# An antibody Fv against a PASTA domain-containing protein

The starting design was an antibody Fv set against a PASTA domain-containing protein from Actinomycetes, possibly a single domain of it. All structures and binding outcomes here were computed rather than measured.

Target: MTPSSSSSSSSASEPAGSVVDQAKADLTKRLGVDAAEVSVVSSEEVTWPDGSLGCPEPGMRYTQALVPGNRTVLEAGGKQYSYHSGGHRAPFLCEQPQPPSR

Starting design: VH: QVQLLESGGKLVKPGGSLRLSCAASGFTFSSHDMIWIRQAPGKGLEWISYISKDGSKTIYADSLMGRFTISRDNAKNSLYLQMNSLRTEDTAVYYCARETTVTLTEYITIAATTHWGQGTLVTVSS VL: DIVMTQSPLSLPVTPGEPASISCRSSQSLLDPVGINMLEWYLQKPGQSPQLLIYLASNRFSGVPDRFSGSGSGTDFTLKISRVEAEDAGVYYCMQLFKFPLTFGGGTKVEIK

The predicted pose of the binder on its target:
């Protein structure tokens, strides 16, 4: 019963569960809390209207393309945190989220 | 053939004003965002201003401290740079450049800077 | 502001030999659809800059195939497979990812 066979070579497409795990890891590090203190409110596949992934920032220039991605909402300490991902962009915290196309 | 020709560069005293022009031909000027870039003698390139194709959005480098104004007249195929309160550090060759929308796939587009003018020299000296 | 750092500052090259120029950005220029918003320019002596490479790796129309661009994210390279006398000048990278648009400090290529 050695645990050595657990998925060490998984270079395949990233599943939705991995997106949630990455978002939780980022939030626990950012807040300095244990993973048990972070809960998942929702995680859904979305289509973003452009390369901002629903998180436009001043001065940025965005590719005009529909981008399949994910929106993961986490909760910690009574506050909710929106994590966006899509294409080549790993999940990141969005401070002022905008709605996806669908 | 795409052509951009700057004019109006000359010797100006510190504190003076000067208006540069960029005449465009060989393409539909009103379909392209435009930028100004400058190069001090013996130095590198510095972006200074941007204007959208319809003129509704303008952006300036912070180093200009509000002293310059970019504008365009699409009916005359012309881009302008009004320079006020000129300083010796504004001495440079000023280039206009055209941005173009590059279509990568049917549904993916992005901006690129593709063509530059020949430049016009502004010298600010007492 | 995105800082663009080029190396080397000066590059003497014997005609017919390869040349390689590095450009490094202070933050990633890769957008979510896999596009790197970086351009390479050559400014020949006494001339205005001319576009060589757009989107990190695409040769602009009329640019000889001895020029190639590569890299992604923060590290980019311009290569000249066999330098010719007409390739002398200053090479600049520029990022278009975020205003203000910023240039590398330049690499002067000299023919020996």
């Amino acid at each position: 019963m050695t645990p050595s066979s657990s998925s060490s070579s998984s270079s395949a497409s990233e599943p939705a569960g991995s997106v949630v795990d990455q978002a939780k890891a980022d939030l626990t590090k950012r807040l300095g809390v244990d993973a048990a203190e972070v809960s998942v409110v929702s995680s859904e596949e979305v289509t973003w209207p452009d390369g901002s992934l629903g998180c436009p920032e001043p001065g940025m220039r965005y590719t005009q393309a529909l981008v399949p991605g994910n929106r993961t909402v986490l909760e910690a300490g009574g506050k909710q945190y929106s994590y966006h991902s899509g294409g080549h962009r790993a999940p990141f915290l969005c401070e002022q989220p905008q709605p996806p196309s669908r | 053939q795409v052509q951009l020709l700057e004019s109006g560069g000359k010797l100006v005293k510190p504190g003076g004003s000067l208006r540069l022009s960029c005449a465009a031909s060989g393409f539909t000027f009103s379909s392209h965002d435009m930028i100004w870039i400058r190069q001090a003698p013996g130095k590198g390139l510095e972006w200074i201003s941007y204007i959208s194709k319809d003129g509704s959005k303008t952006i300036y480098a912070d180093s200009l401290m509000g002293r310059f104004t970019i504008s365009r007249d699409n009916a005359k195929n012309s881009l302008y740079l009004q320079m006020n309160s000129l300083r010796t550090e504004d001495t440079a060759v000023y280039y206009c450049a055209r941005e173009t929308t590059v279509t990568l796939t049917e549904y993916i587009t992005i901006a690129a800077t593709t063509h530059w003018g020949q430049g016009t020299l502004v010298t600010v000296s007492s | 502001d995105i800082v663009m750092t080029q190396s080397p500052l000066s590059l003497p090259v014997t005609p017919g030999e390869p040349a390689s120029i590095s450009c490094r950005s202070s933050q990633s220029l890769l957008d979510p659809v896999g596009i790197n918003m970086l351009e390479w320019y050559l400014q020949k002596p006494g001339q205005s800059p001319q576009l060589l490479i757009y989107l990190a790796s695409n040769r602009f129309s009329g640019v000889p195939d001895r020029f190639s661009g590569s890299g992604s994210g923060t590290d980019f390279t311009l290569k000249i497979s066999r330098v010719e006398a007409e390739d002398a000048g200053v090479y600049y990278c520029m990022q278009l990812f975020k205003f203000p648009l910023t240039f590398g400090g330049g690499t002067k290529v000299e023919i020996k």

Residues are numbered sequentially along each chain. The Fv sat mainly along the target loop from G59 to A65. In CDR-H3, heavy-chain E99 formed a salt bridge with target R61, T109 made a backbone hydrogen bond with target Q64, and I108 and I110 lay against target A65 and T63, respectively.

In CDR-L1, light-chain D31 and V33 converged on target T63, while P32 reached a second patch around target L53 and H88. In CDR-L3, light-chain F97, K98 and F99 ran alongside target G59, M60 and R61. Each candidate was made from, and compared with, the best design so far, called the parent.

## Light-chain L101I

Light-chain L101I was predicted to bind about as well as the parent. Leucine and its isomer both only grazed target R61, so moving the branch point probably mattered little. The edit was not kept.

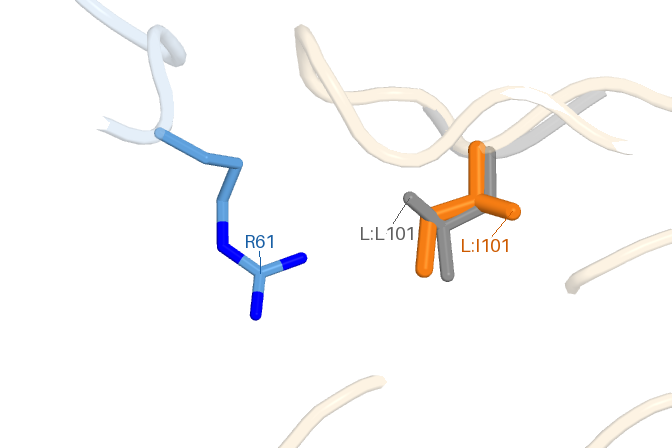
Light-chain L101I near target R61, with the old side chain gray, the new one orange and target residues blue. In every panel, a dashed line is a polar contact in that particular model; the discussion ignores those that don't recur across predictions.

## Heavy-chain Y107F and light-chain P32A

Heavy-chain Y107F with light-chain P32A was predicted to bind better, and this candidate became the parent. Heavy-chain 107 skimmed target Q64 and A65 with or without its hydroxyl. Light-chain A32 gave up proline's packing against target G51 and R89 but kept the L53 contact and the backbone hydrogen bond to H88.

Nearby, light-chain V33 gained contact with target A65, and light-chain M37 with target Y62. Removing the proline ring may have let CDR-L1 settle differently, although neither edit was tested alone.

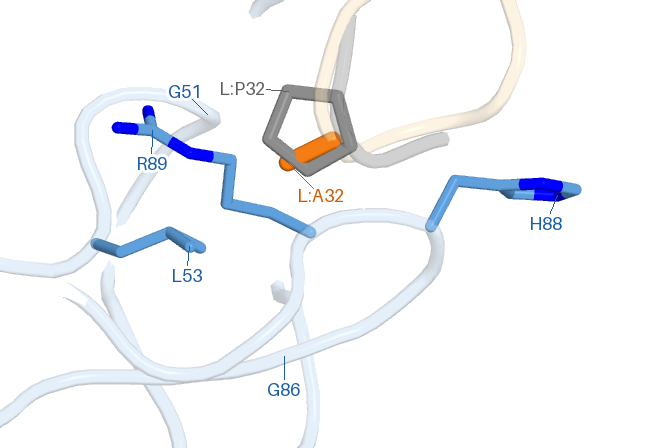
Light-chain P32A with target G51, L53, G86, H88 and R89.

## Heavy-chain I110N

The candidate carrying heavy-chain I110N was expected to be a stronger binder and was carried forward. Isoleucine had simply rested against target T63, whereas asparagine hydrogen-bonded to it. Threonine offers a hydroxyl as well as a methyl group, and a small amide probably suited that partly polar surface better.

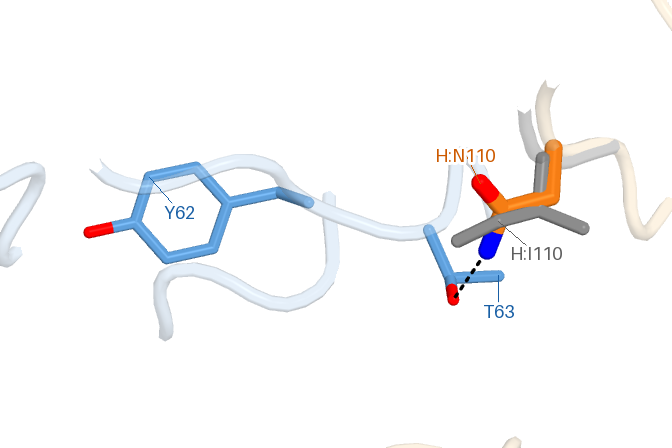
Heavy-chain I110N beside target Y62 and T63.

## Heavy-chain F107T

Heavy-chain F107T left predicted binding essentially unchanged, and the parent stayed. Threonine, like phenylalanine, only brushed target Q64 and A65, suggesting that the aromatic ring contributed little.

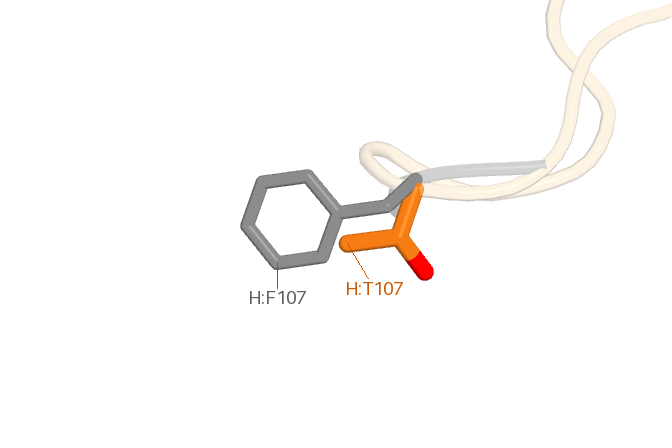
Heavy-chain F107T, with no target residue close enough to be drawn.

## Heavy-chain F107H

With heavy-chain F107H, the candidate was level with the parent by the score and was set aside. The imidazole offered hydrogen-bonding groups, but it too stayed at the fringe of target Q64 and A65 and found no partner there.

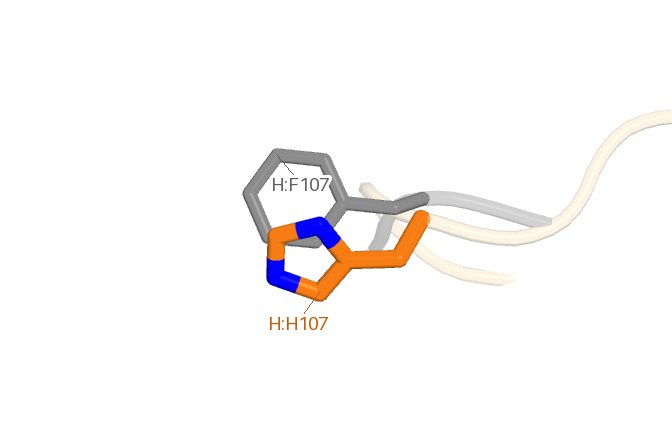
Heavy-chain F107H, with no target residue near enough to appear.

## Light-chain M37A

Light-chain M37A was predicted to bind much like the parent and was not adopted. Methionine in CDR-L1 had lain across target R61, Y62 and T63, while alanine made no lasting contact. Evidently a side chain could touch a broad stretch of the target yet add little net benefit.

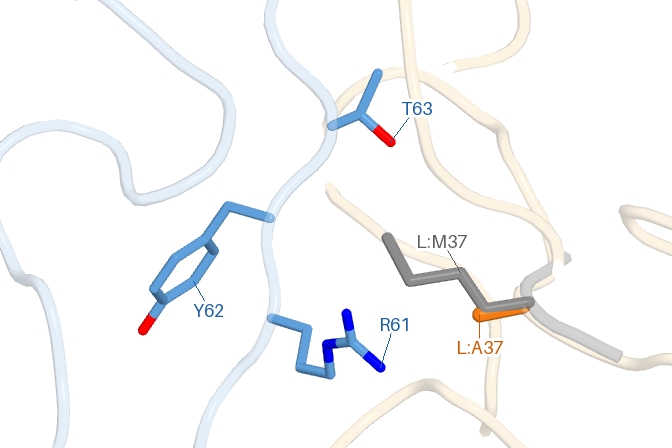
Light-chain M37A with target R61, Y62 and T63.

## Light-chain A32L

Light-chain A32L was predicted to bind far more weakly and was discarded. Leucine still touched target L53 and reached R89 and F92, but the backbone hydrogen bond to target H88 disappeared. Both proline and alanine had preserved that bond, so the longer side chain probably pushed the backbones apart.

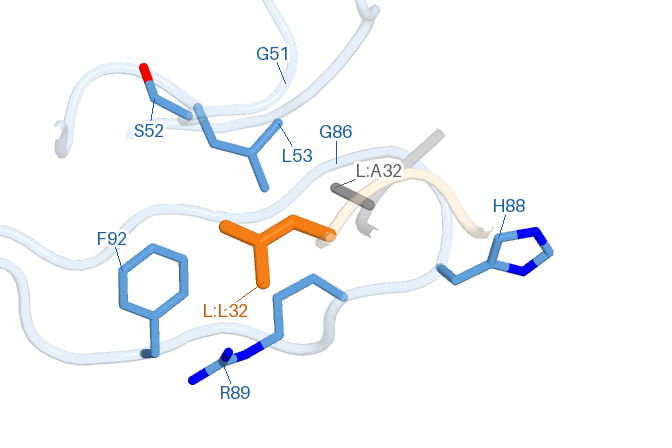
Light-chain A32L among target G51, S52, L53, G86, H88, R89 and F92.

## Light-chain G34V

A weaker binder was expected from light-chain G34V, so glycine stayed. Valine pressed against target H88, which glycine had scarcely reached, but neighboring light-chain V33 lost its contact with target A65. A β-branched residue allows fewer backbone conformations than glycine and may have distorted CDR-L1.

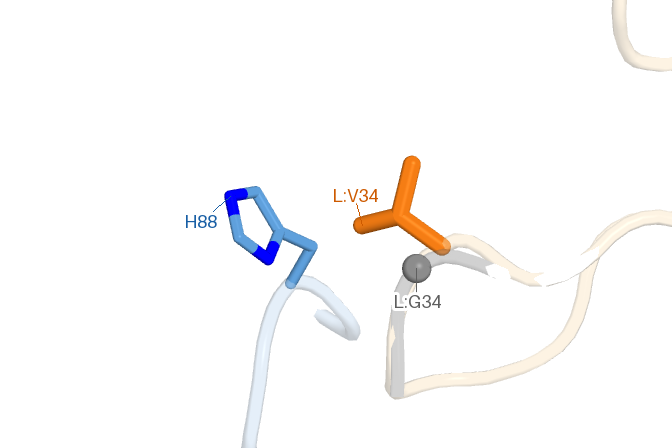
Light-chain G34V next to target H88.

## Heavy-chain F107Q and light-chain L96N

Heavy-chain F107Q with light-chain L96N was on a par with the parent by the score, and neither edit was kept. Glutamine remained peripheral to target Q64 and A65. Asparagine turned a glancing contact with target R61 into a hydrogen bond, while light-chain M37 lost touch with target Y62. The new bond may only have repaid the cost of stripping water from its polar partners.

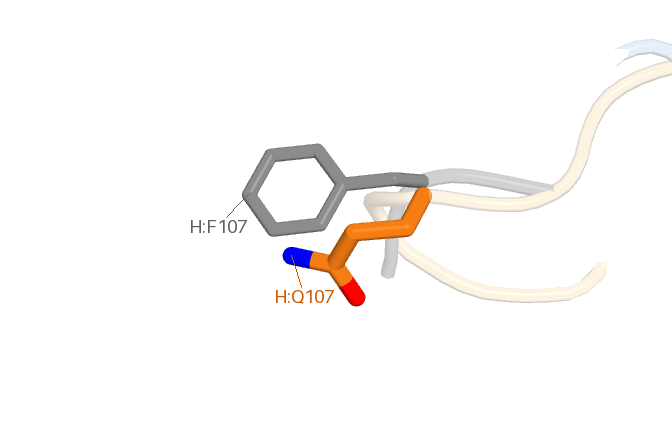
Heavy-chain F107Q, with no target residue within drawing range.

## Light-chain I35S/K98Y

The light-chain I35S/K98Y candidate was predicted to bind worse and was dropped. Serine hydrogen-bonded to target T63, which isoleucine had hardly touched, and light-chain D31 gained a bond to the T63 backbone. Tyrosine retained lysine's contact with target M60 and added G59. These gains did not explain the decline, and neither edit could be singled out.

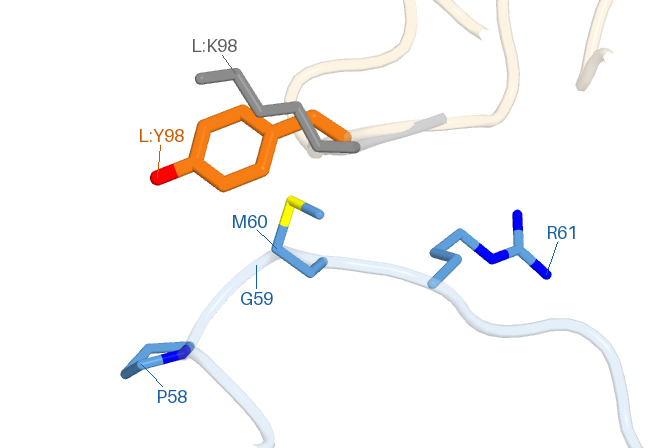
Light-chain K98Y with target P58, G59, M60 and R61.

## Light-chain F97I

No appreciable change in binding was predicted for light-chain F97I, and the parent stood. Isoleucine preserved both the packing against target M60 and the backbone hydrogen bond with target R61, so an aromatic ring appeared unnecessary.

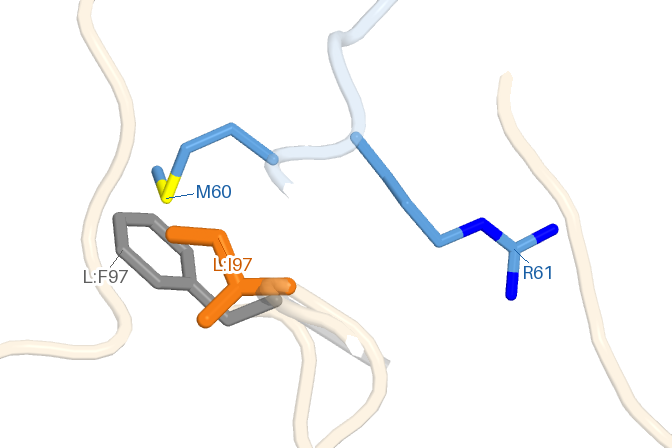
Light-chain F97I beside target M60 and R61.

## Heavy-chain I108L and light-chain F99G/L101H

Combining heavy-chain I108L with light-chain F99G/L101H gave a candidate far inferior by the score, and it was abandoned. Heavy-chain L108 met target T63 instead of A65. Light-chain G99 lost phenylalanine's packing on target G59 and R61, and its backbone bonded to E57 instead of G59. Light-chain H101 met target M60, where leucine had grazed R61.

The rearrangement spread further. Heavy-chain D33 formed a salt bridge with target R61, and heavy-chain Y50 and I59 reached target G59 and P58, but light-chain M37 and F97 lost packing. Removing the ring at light-chain 99 may have let the target loop slip, though the edits were not separated.

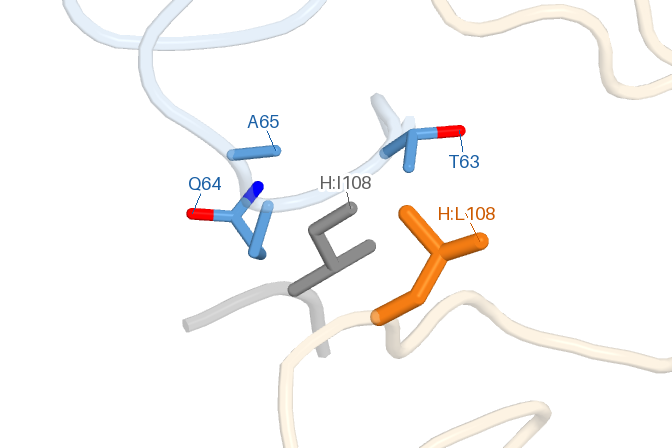
Heavy-chain I108L with target T63, Q64 and A65.

## Light-chain F97Q

Light-chain F97Q was expected to be neither a stronger nor a weaker binder and was not retained. Even polar glutamine lay against target M60 and kept the backbone bond to target R61. The position seemed to contribute chiefly through its main chain.

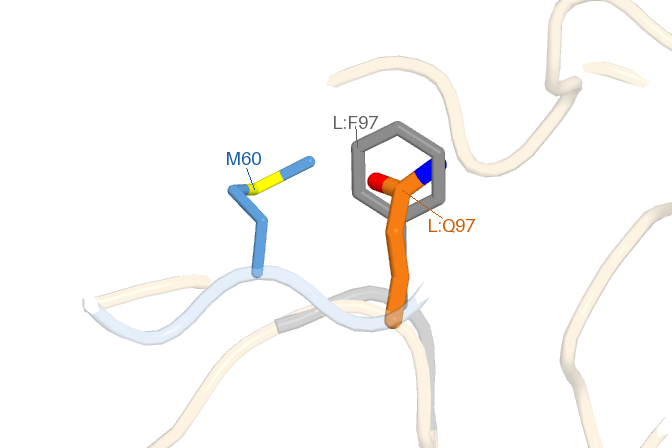
Light-chain F97Q against target M60.

## Heavy-chain T109S and light-chain V33A/M37L

Heavy-chain T109S together with light-chain V33A/M37L was predicted to bind much worse, leaving the parent in place. Serine kept the backbone bond to target Q64. Alanine still touched target T63 but no longer reached A65, and leucine lost methionine's contacts with target R61, Y62 and T63.

Because light-chain M37A had shed those same contacts harmlessly, V33A was a plausible cause, echoing the loss of the A65 contact with light-chain G34V. The other edits could not be ruled out.

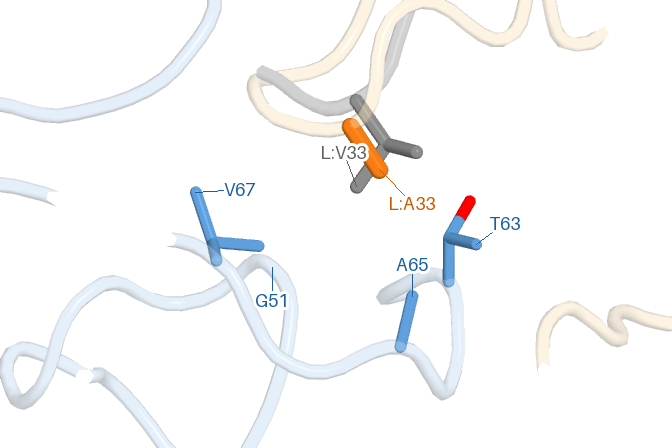
Light-chain V33A with target G51, T63, A65 and V67.

## Light-chain M37P/F97L/F99Y

Light-chain M37P/F97L/F99Y was predicted to bind more tightly and became the parent. Proline made no sustained target contact, and leucine maintained phenylalanine's M60 packing and R61 backbone bond. Tyrosine kept the backbone bond to target G59 and the packing on G59 and R61, while adding a hydrogen bond to R61.

Light-chain L96 also gained packing and a backbone hydrogen bond with target R61. Fuller engagement of that arginine plausibly explained the improvement, but no edit was isolated.

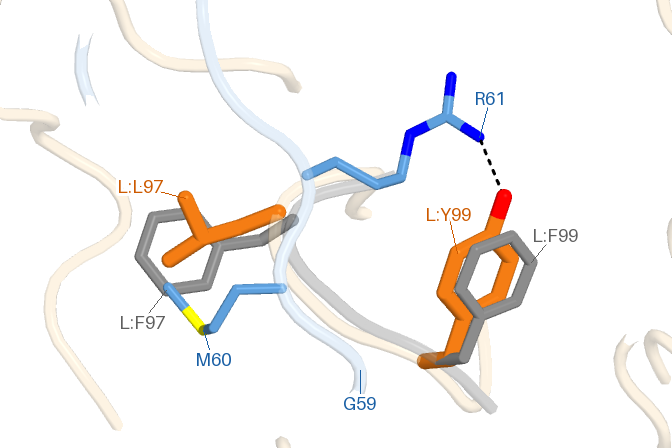
Light-chain F99Y and F97L with target G59, M60 and R61.

## The final design

The best design carried heavy-chain Y107F/I110N and light-chain P32A/M37P/F97L/F99Y. It was predicted to bind far better than the starting design, with a confidently modelled interface.

Final design: VH: QVQLLESGGKLVKPGGSLRLSCAASGFTFSSHDMIWIRQAPGKGLEWISYISKDGSKTIYADSLMGRFTISRDNAKNSLYLQMNSLRTEDTAVYYCARETTVTLTEFITNAATTHWGQGTLVTVSS VL: DIVMTQSPLSLPVTPGEPASISCRSSQSLLDAVGINPLEWYLQKPGQSPQLLIYLASNRFSGVPDRFSGSGSGTDFTLKISRVEAEDAGVYYCMQLLKYPLTFGGGTKVEIK

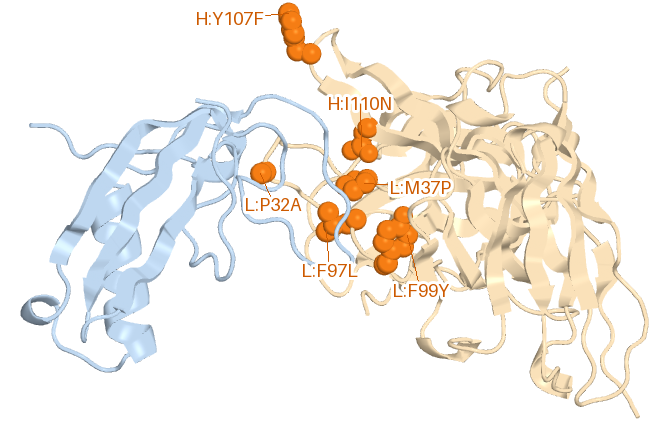
The final complex, with the target pale blue, the binder pale orange and side chains that differ from the start as orange spheres.

## What this target wants from a binder

The predictions favored a binder that followed the target's G59–A65 loop with backbone hydrogen bonds, from light-chain 97 and 99 and heavy-chain 109. In the best design, target R61 was held by acidic heavy-chain E99, light-chain L96, and an aromatic, hydrogen-bonding side chain at light-chain 99. Target T63 suited small polar partners, heavy-chain N110 and light-chain D31, while target A65 lay against branched aliphatic ones, heavy-chain I108 and light-chain V33.

At the L53/H88 patch, the predictions favored a compact residue at light-chain 32 and glycine at 34. Heavy-chain 107 and light-chain 97 tolerated varied side chains, and methionine at light-chain 37 was dispensable. The changes to avoid were added bulk at light-chain 32 or 34 and, less certainly, smaller side chains at light-chain 33 or 99. Extra contacts did not improve predicted binding when they came at the expense of an existing backbone bond.